The surface this binder covers is a set of β-strands and their flanking loops on a RusA-like Holliday junction resolvase, an endonuclease from Actinomycetes. The strands present a mix of small, polar and charged side chains, while the loops include several prolines and leucines. The binder is a 120-residue nanobody. All structures and effects on binding here are computed, not measured.

The target sequence: MTLLGVFPGPRAWTVQLPSGMELLNANQRLHWRVRSARTKLVRGEAASLARQQKIPTLGRAHIVGEYRPPDRRRRDVANLYPSFKAAIDGLVDAAVLEDDDDTHLVGPDMRLGQVAAGGQLVLHITELPKEGT

The starting nanobody: QVQLVESGGGMVQPGGSLRLSCAASGFTSEPTLSSWVRRAPGKGPEWVSYIIDSNGTTIYADSVKGRFTISRDNAKNTLYLQMNSLKPEDTALYYCARLVFVDGRPRYYWGQGTQVTVSS

Predicted structure:
Amino acid sequence: MTLLGVFPGPRAWTVQLPSGMELLNANQRLHWRVRSARTKLVRGEAASLARQQKIPTLGRAHIVGEYRPPDRRRRDVANLYPSFKAAIDGLVDAAVLEDDDDTHLVGPDMRLGQVAAGGQLVLHITELPKEGT
Amino acid sequence: QVQLVESGGGMVQPGGSLRLSCAASGFTSEPTLSSWVRRAPGKGPEWVSYIIDSNGTTIYADSVKGRFTISRDNAKNTLYLQMNSLKPEDTALYYCARLVFVDGRPRYYWGQGTQVTVSS
Repeated sequence: MTLLGVFPGPRAWTVQLPSGMELLNANQRLHWRVRSARTKLVRGEAASLARQQKIPTLGRAHIVGEYRPPDRRRRDVANLYPSFKAAIDGLVDAAVLEDDDDTHLVGPDMRLGQVAAGGQLVLHITELPKEGT
Repeated sequence: QVQLVESGGGMVQPGGSLRLSCAASGFTSEPTLSSWVRRAPGKGPEWVSYIIDSNGTTIYADSVKGRFTISRDNAKNTLYLQMNSLKPEDTALYYCARLVFVDGRPRYYWGQGTQVTVSS
């Protein structure tokens, strides 16, 4: 029987940043100080959460970026790319990825999720085999 | 209710070919990764191949590279494994698996498996 039969799938993790964080949106015009501060907060929070979960260093990963909007208004999730980029930089800071180039990272593949009060950025991380294996 | 059903297994001589299918039904979330896994008699599970659903990137175990091809039919919600140049070592119960992220957690779904037997 396969009842002990949790087949080991690729290892996977989810980093859920706190709802209500001030995020970066490409369609906003922010003062550079505000943009810099938000980038630093998103990046730092992603790094902290990854370390807290003890996510190991991955040779290669696929990342789905999910944005949970604060309401049901229509949105283009691509406008959240600066926020996803900042969060992924946090994963590099935490040594989850050695680098975020094409040999280490597939994605982020961005999508909208369910409504969450205050809005929420989520990264879904799946370990992939390194190229050449 | 969610379901994965494999088919296309059977007996074949070394050097032969088989095409496995995995029909998915009842899923409300899109998969992020679809895969084939096999379990040979007396051995643990072995990943055979992955496909990343969002962009179609495929990954193969070294033991099957160049012989097996994973693919997906979007319209039929069906995953395939084309197996060519089959060897006795490929004898195993083959499962399809699907990774879905639900409420911030990874969830794996598995079929019942289809038997592939390669012998003279």

Residues are numbered sequentially along each chain, with no antibody numbering scheme. Every mutation is in the binder, and each mutant is built on and compared with the best design so far, the incumbent.

G104->D makes predicted binding stronger. The glycine, in CDR3, offers only a backbone hydrogen bond to target T14. Aspartate keeps that bond, rests against target T14 and Q16, hydrogen-bonds to Q16 and forms a salt bridge with target R68. These additions probably outweigh the nearby negative charge of target E66 and the loss of contacts from binder P45 and D62. This mutant becomes the incumbent.

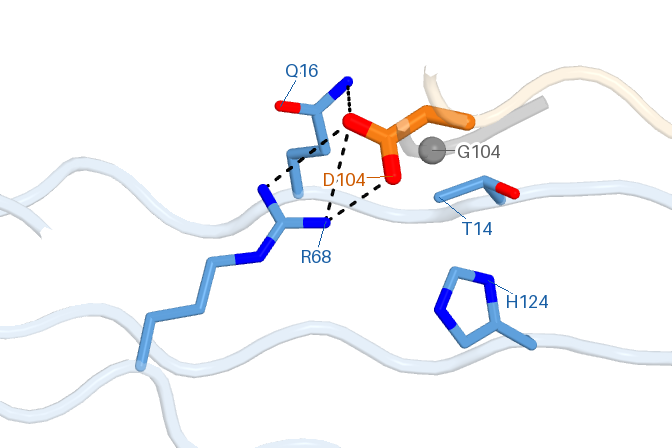
G104->D, with the old side chain in gray, the new one in orange, and target T14, Q16, R68 and H124 in blue. In every panel, a dashed line is a polar contact in that particular model; a bond that most other predictions lack is treated as absent in the text.

For this binder, N55->R is predicted to be roughly binding-neutral. The CDR2 asparagine already hydrogen-bonds to target D109; arginine makes a salt bridge there instead and also touches target V106. A salt bridge need not be a net gain, since a long, charged side chain gives up water and freedom of movement to form it. The incumbent keeps N55.

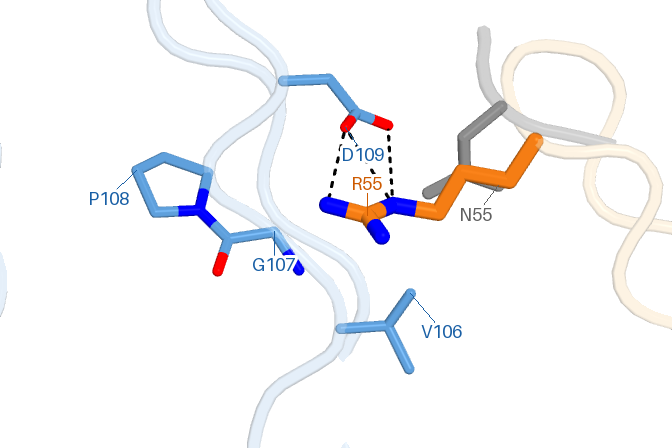
N55->R beside target V106, G107, P108 and D109.

D104->S is a predicted regression from the incumbent. Serine preserves the contacts with target T14 and Q16 and even hydrogen-bonds to target R68, but being neutral it cannot form the salt bridge. With so much else preserved, the negative charge itself appears to matter. D104 stays.

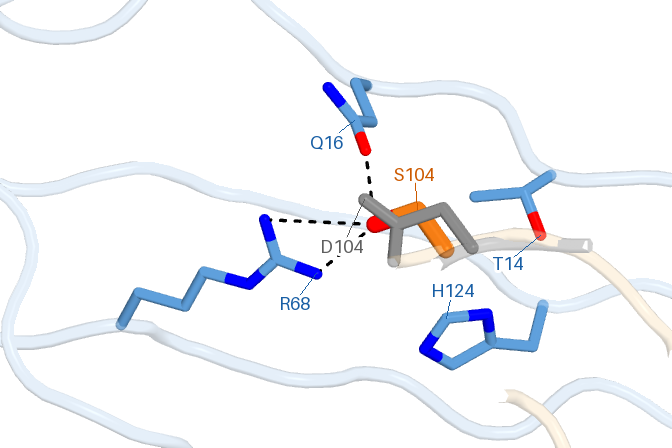
D104->S beside target T14, Q16 and R68.

If you make S29->R in this binder, predicted binding goes up. Neither side chain at this CDR1 position holds a lasting contact with the target. Elsewhere, binder P45 regains its contact with target P8, and binder D104 is no longer close to target E66, but these indirect changes do not clearly explain the gain. R29 joins D104 in the incumbent.

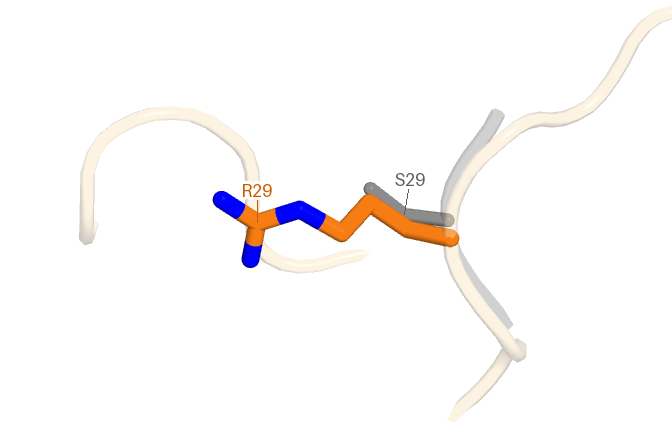
S29->R, with no target residue near enough to be drawn.

The F101->Y mutant's computed affinity is far lower than the incumbent's. In CDR3, phenylalanine lies against target A12 and H124. Tyrosine adds only a hydroxyl and gains a hydrogen bond to target T126, yet it leaves A12. Binder L33 also loses target P10, and binder S54 and N55 lose their hydrogen bonds to target H62 and D109, respectively. Accommodating the hydroxyl may disturb the fit across the interface. F101 is retained.

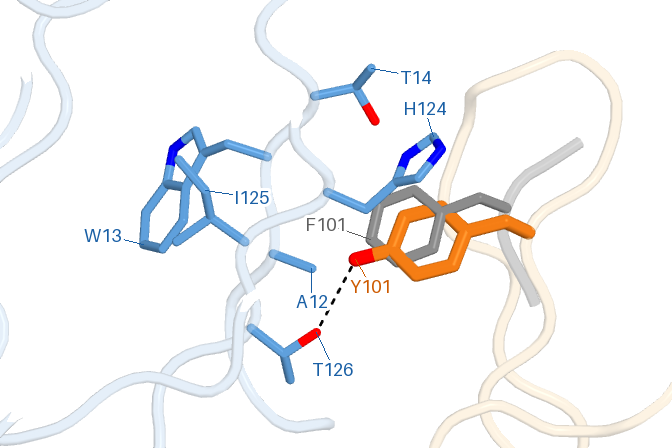
F101->Y beside target A12, H124 and T126.

N55->Y/F101->Q makes modelled binding much weaker. Tyrosine 55 lies against target V106 and D109 without the asparagine's hydrogen bond, while glutamine 101 keeps target H124 but loses A12. The whole binder shifts, giving up contacts at target P10, H62 and T14. A flexible amide is plausibly a poor substitute for a flat, nonpolar ring, although this pair cannot separate the two effects. Neither mutation is kept.

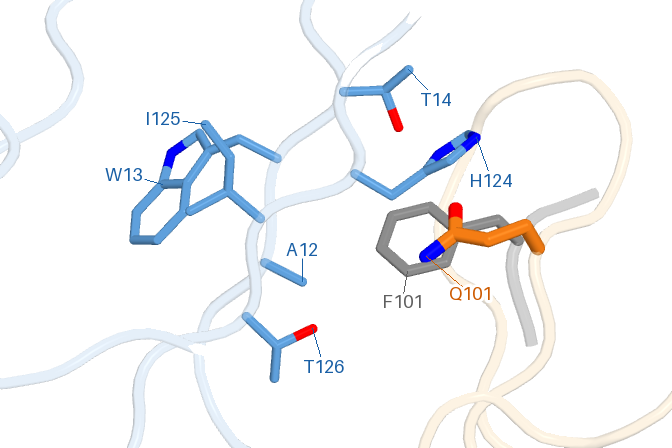
F101->Q beside target A12, T14 and H124.

For this binder, S35->R/I59->Y is predicted to hinder binding severely. In CDR1, arginine reaches target P10, where serine had no stable partner, and binder Y50 trades P10 for target L128. In CDR2, isoleucine 59 had nonpolar contacts with target L128 and P129; tyrosine instead meets target R60 and E131, hydrogen-bonding to R60. Either crowding near the target's P10 or the lost isoleucine contacts could be responsible. The incumbent stands.

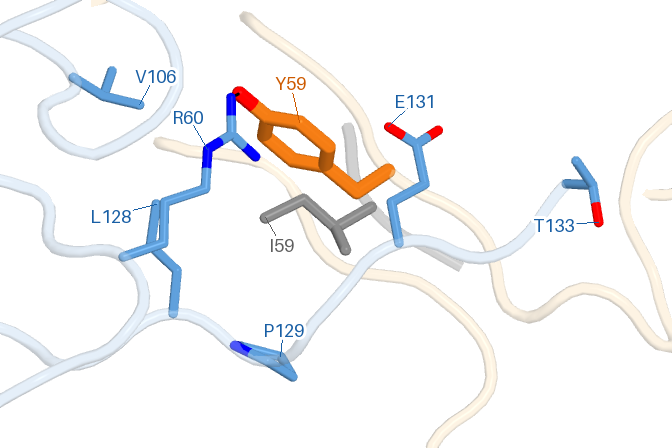
I59->Y among target R60, L128, P129 and E131.

N55->T/D104->G is a large predicted step back from the incumbent. Threonine only grazes target V106 and D109 and lacks the hydrogen bond to D109. Glycine keeps the backbone bond to target T14 but has no side chain to offer Q16 or R68. Polar contacts thus disappear from two binder loops at once, which probably accounts for the size of the loss. Both mutations are dropped.

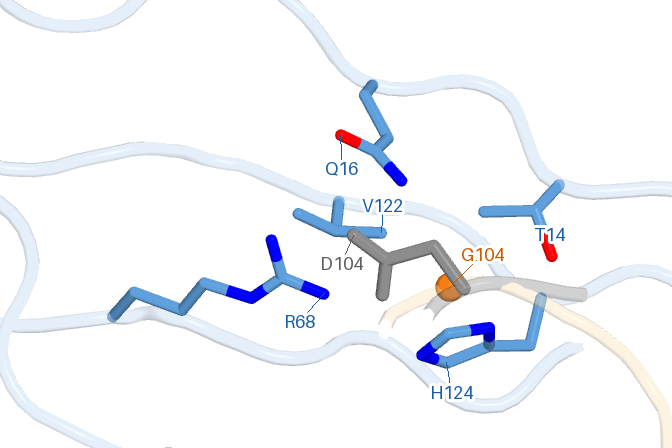
D104->G beside target T14, Q16 and R68.

If you make I59->T, expected binding goes down sharply. Threonine is branched like isoleucine, but shorter and polar. It loses the close fit against target L128 and P129 and merely brushes R60, P129 and E131. Binder N55 loses its hydrogen bond to target D109, and new contacts from binder W47 to target F7 and P10 do not compensate. This single mutation suggests that position 59 needs nonpolar bulk, and I59 stays.

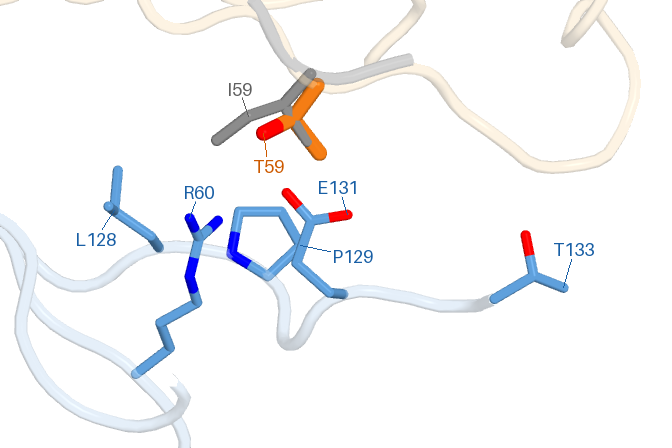
I59->T near target R60, L128, P129 and E131.

The F101->N mutant's predicted affinity falls far below the incumbent's. A small, polar amide replaces the ring that covered target A12 and H124. The complex cannot be modelled reliably, so there are no new contacts to interpret, though the result is consistent with a need for a nonpolar ring here. The mutant is set aside.

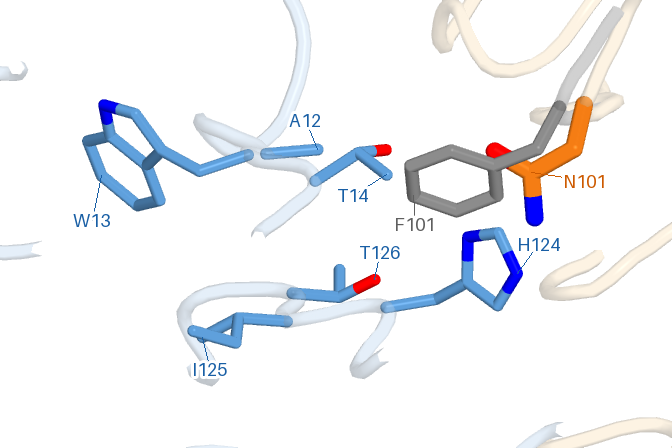
F101->N with target A12, H124 and T126.

I52->V/N55->R makes predicted binding little different. In CDR2, valine is one carbon smaller than isoleucine and keeps target H62 and L128 while losing V106. Arginine 55 covers target V106 and G107, hydrogen-bonds to the backbone of P108 and forms a salt bridge with D109. Binder S54, meanwhile, loses its hydrogen bond to target H62 and its close contact with D109. Gains and losses seem to cancel, and the incumbent is unchanged.

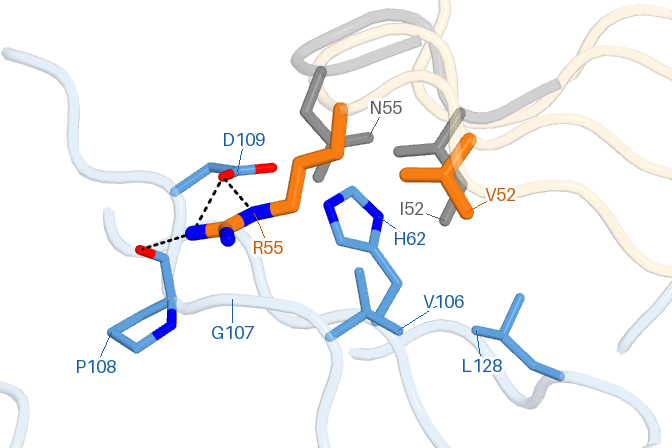
I52->V/N55->R beside target H62, V106, P108, D109 and L128.

For this binder, V100->A/F101->Y greatly hinders computed binding. CDR3 position 100 has no persistent target contact in either form. This time tyrosine retains both target A12 and H124 while bonding to T126, but binder S54 and N55 again lose their hydrogen bonds to target H62 and D109. Tyrosine alone already produces a large loss, so it is the likely cause, and the damage common to both mutants lies in CDR2. Neither mutation is carried forward.

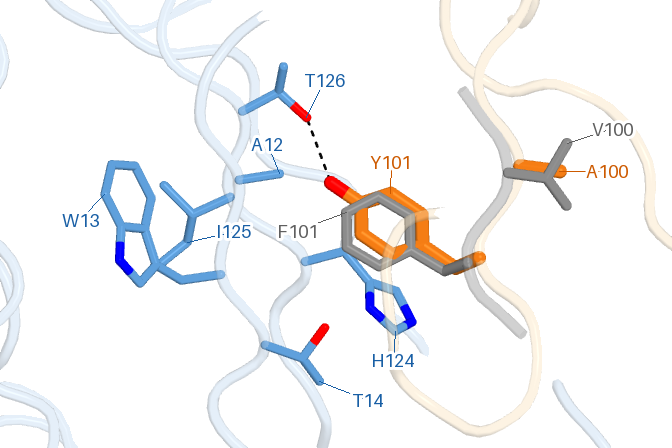
V100->A/F101->Y with target A12, H124 and T126.

I59->M/F101->Q is a large predicted regression from the incumbent. Methionine, though nonpolar, leaves target L128 and P129 for E131. Glutamine hydrogen-bonds to target T14 and H124 but loses A12, and nearby binder D104 loses its hydrogen bond to target Q16. The new polar contacts apparently cannot replace the nonpolar ones, though the blame cannot be divided between the mutations. The incumbent stands.

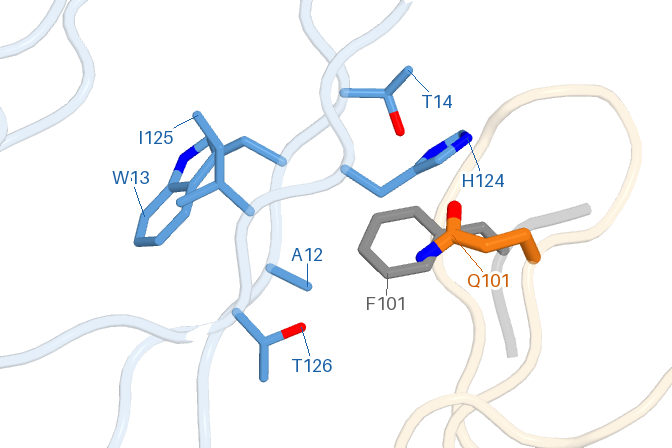
F101->Q beside target A12, T14 and H124.

If you make Y108->E, modelled binding goes down. This CDR3 tyrosine lies against target P10 and hydrogen-bonds to its backbone. Glutamate makes the equivalent contacts with target G9 instead, and binder I59 loses target P129. Aromatic rings sit well against proline rings, an interaction that a carboxylate is unlikely to replace. Y108 stays.

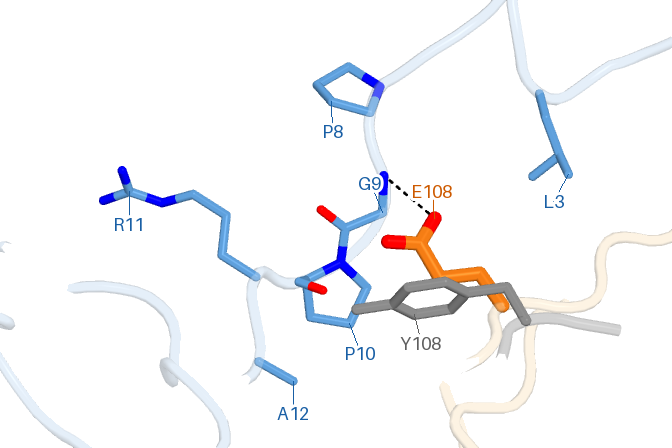
Y108->E beside target P8, G9 and P10.

The L33->Y/Y50->S mutant's predicted affinity is higher than the incumbent's. Beforehand, leucine 33 in CDR1 touches only target P10, while tyrosine 50 in CDR2 touches P10 and P129. Afterward, tyrosine 33 spans target P10, T126, L128 and P129, and serine 50 has no regular partner. Binder T32 and Y95 also pick up target V64 and L3, respectively, while binder P45 loses target P8. In effect the ring moves to a position from which it covers more of a largely nonpolar patch. The small serine may make room for it, but neither mutation is tested alone. Both enter the incumbent.

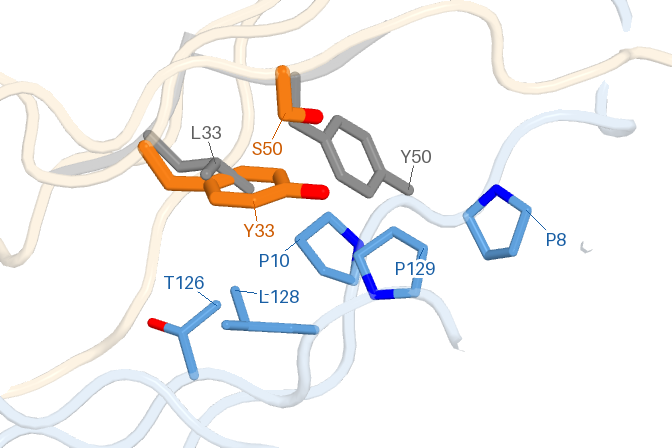
L33->Y/Y50->S beside target P10, T126, L128 and P129.

R29->D makes essentially no difference to predicted binding. In the current incumbent, binder R29 sits near the like-charged target R111. Aspartate removes that pairing but forms no lasting contact of its own, and binder Y95 loses target L3. Since opposite charges fare alike, positive charge is a doubtful explanation for the earlier gain at this position. R29 is retained.

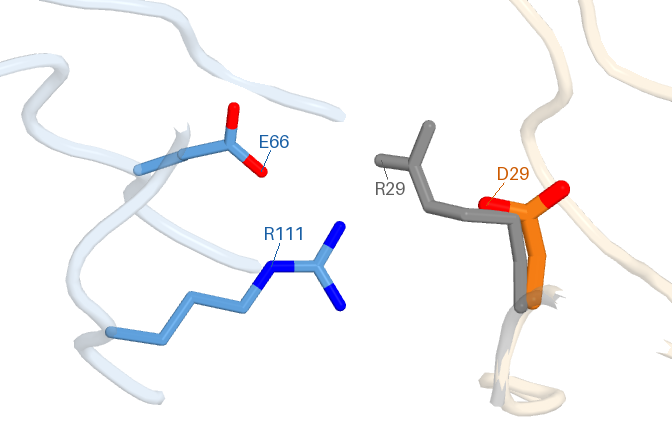
R29->D near target E66 and R111.

For this binder, I59->V is expected to hinder binding. In this incumbent the isoleucine contacts only target P129, and valine does the same, so the contacts alone do not explain the loss. The shorter side chain may fill the space less well, in keeping with the threonine result. I59 stays.

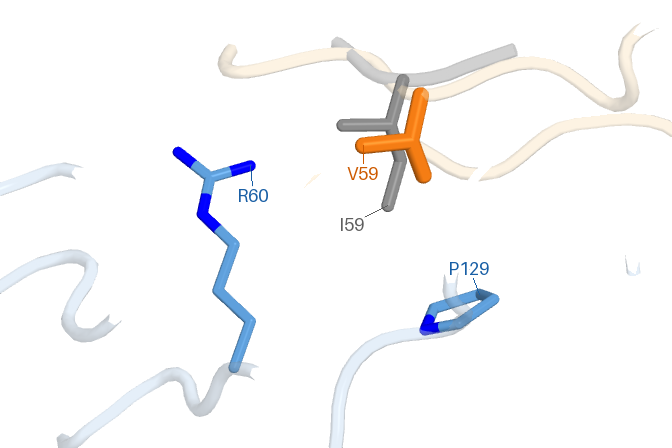
I59->V beside target R60 and P129.

The best design overall carries S29->R/L33->Y/Y50->S/G104->D. Its predicted binding is far better than that of the starting nanobody, and its interface is modelled with confidence.

Its sequence: QVQLVESGGGMVQPGGSLRLSCAASGFTREPTYSSWVRRAPGKGPEWVSSIIDSNGTTIYADSVKGRFTISRDNAKNTLYLQMNSLKPEDTALYYCARLVFVDDRPRYYWGQGTQVTVSS

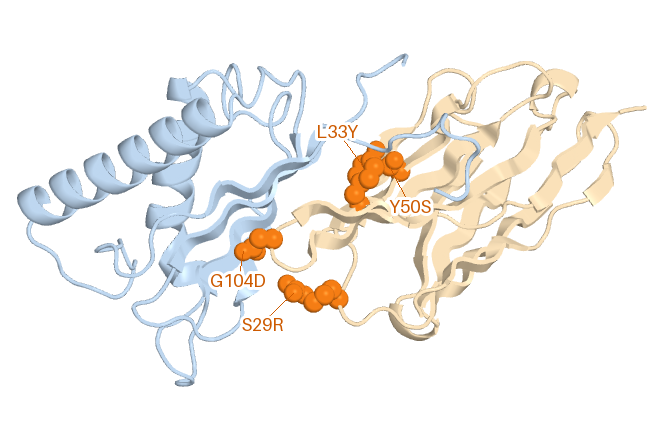
The whole final complex, with the target in pale blue, the binder in pale orange and the side chains that differ from the start as orange spheres.

What the predictions favor on this target is closely fitted nonpolar contact supported by specific polar bonds. Tyrosine at binder position 33, paired with serine at 50, covers target P10, T126, L128 and P129. Position 59 does best with isoleucine against target P129, position 101 with phenylalanine against target A12 and H124, and position 108 with tyrosine along the target's P8 to P10 loop. Framework residues V37, P45 and W110 of the binder meet target F7, although no mutant tests them.

For the polar contacts, the predictions favor aspartate at binder position 104, facing target T14, Q16 and R68, and hydrogen-bonding side chains at 54 and 55, facing target H62 and D109. Arginine is tolerated at binder position 55, with or without valine at 52, and position 29 accepts either charge. The changes to avoid in the binder are a hydroxyl or amide at 101, a smaller or polar side chain at 59, glutamate in place of the ring at 108, and loss of the negative charge at 104. A new hydrogen bond should always be weighed against the contacts that disappear when it forms.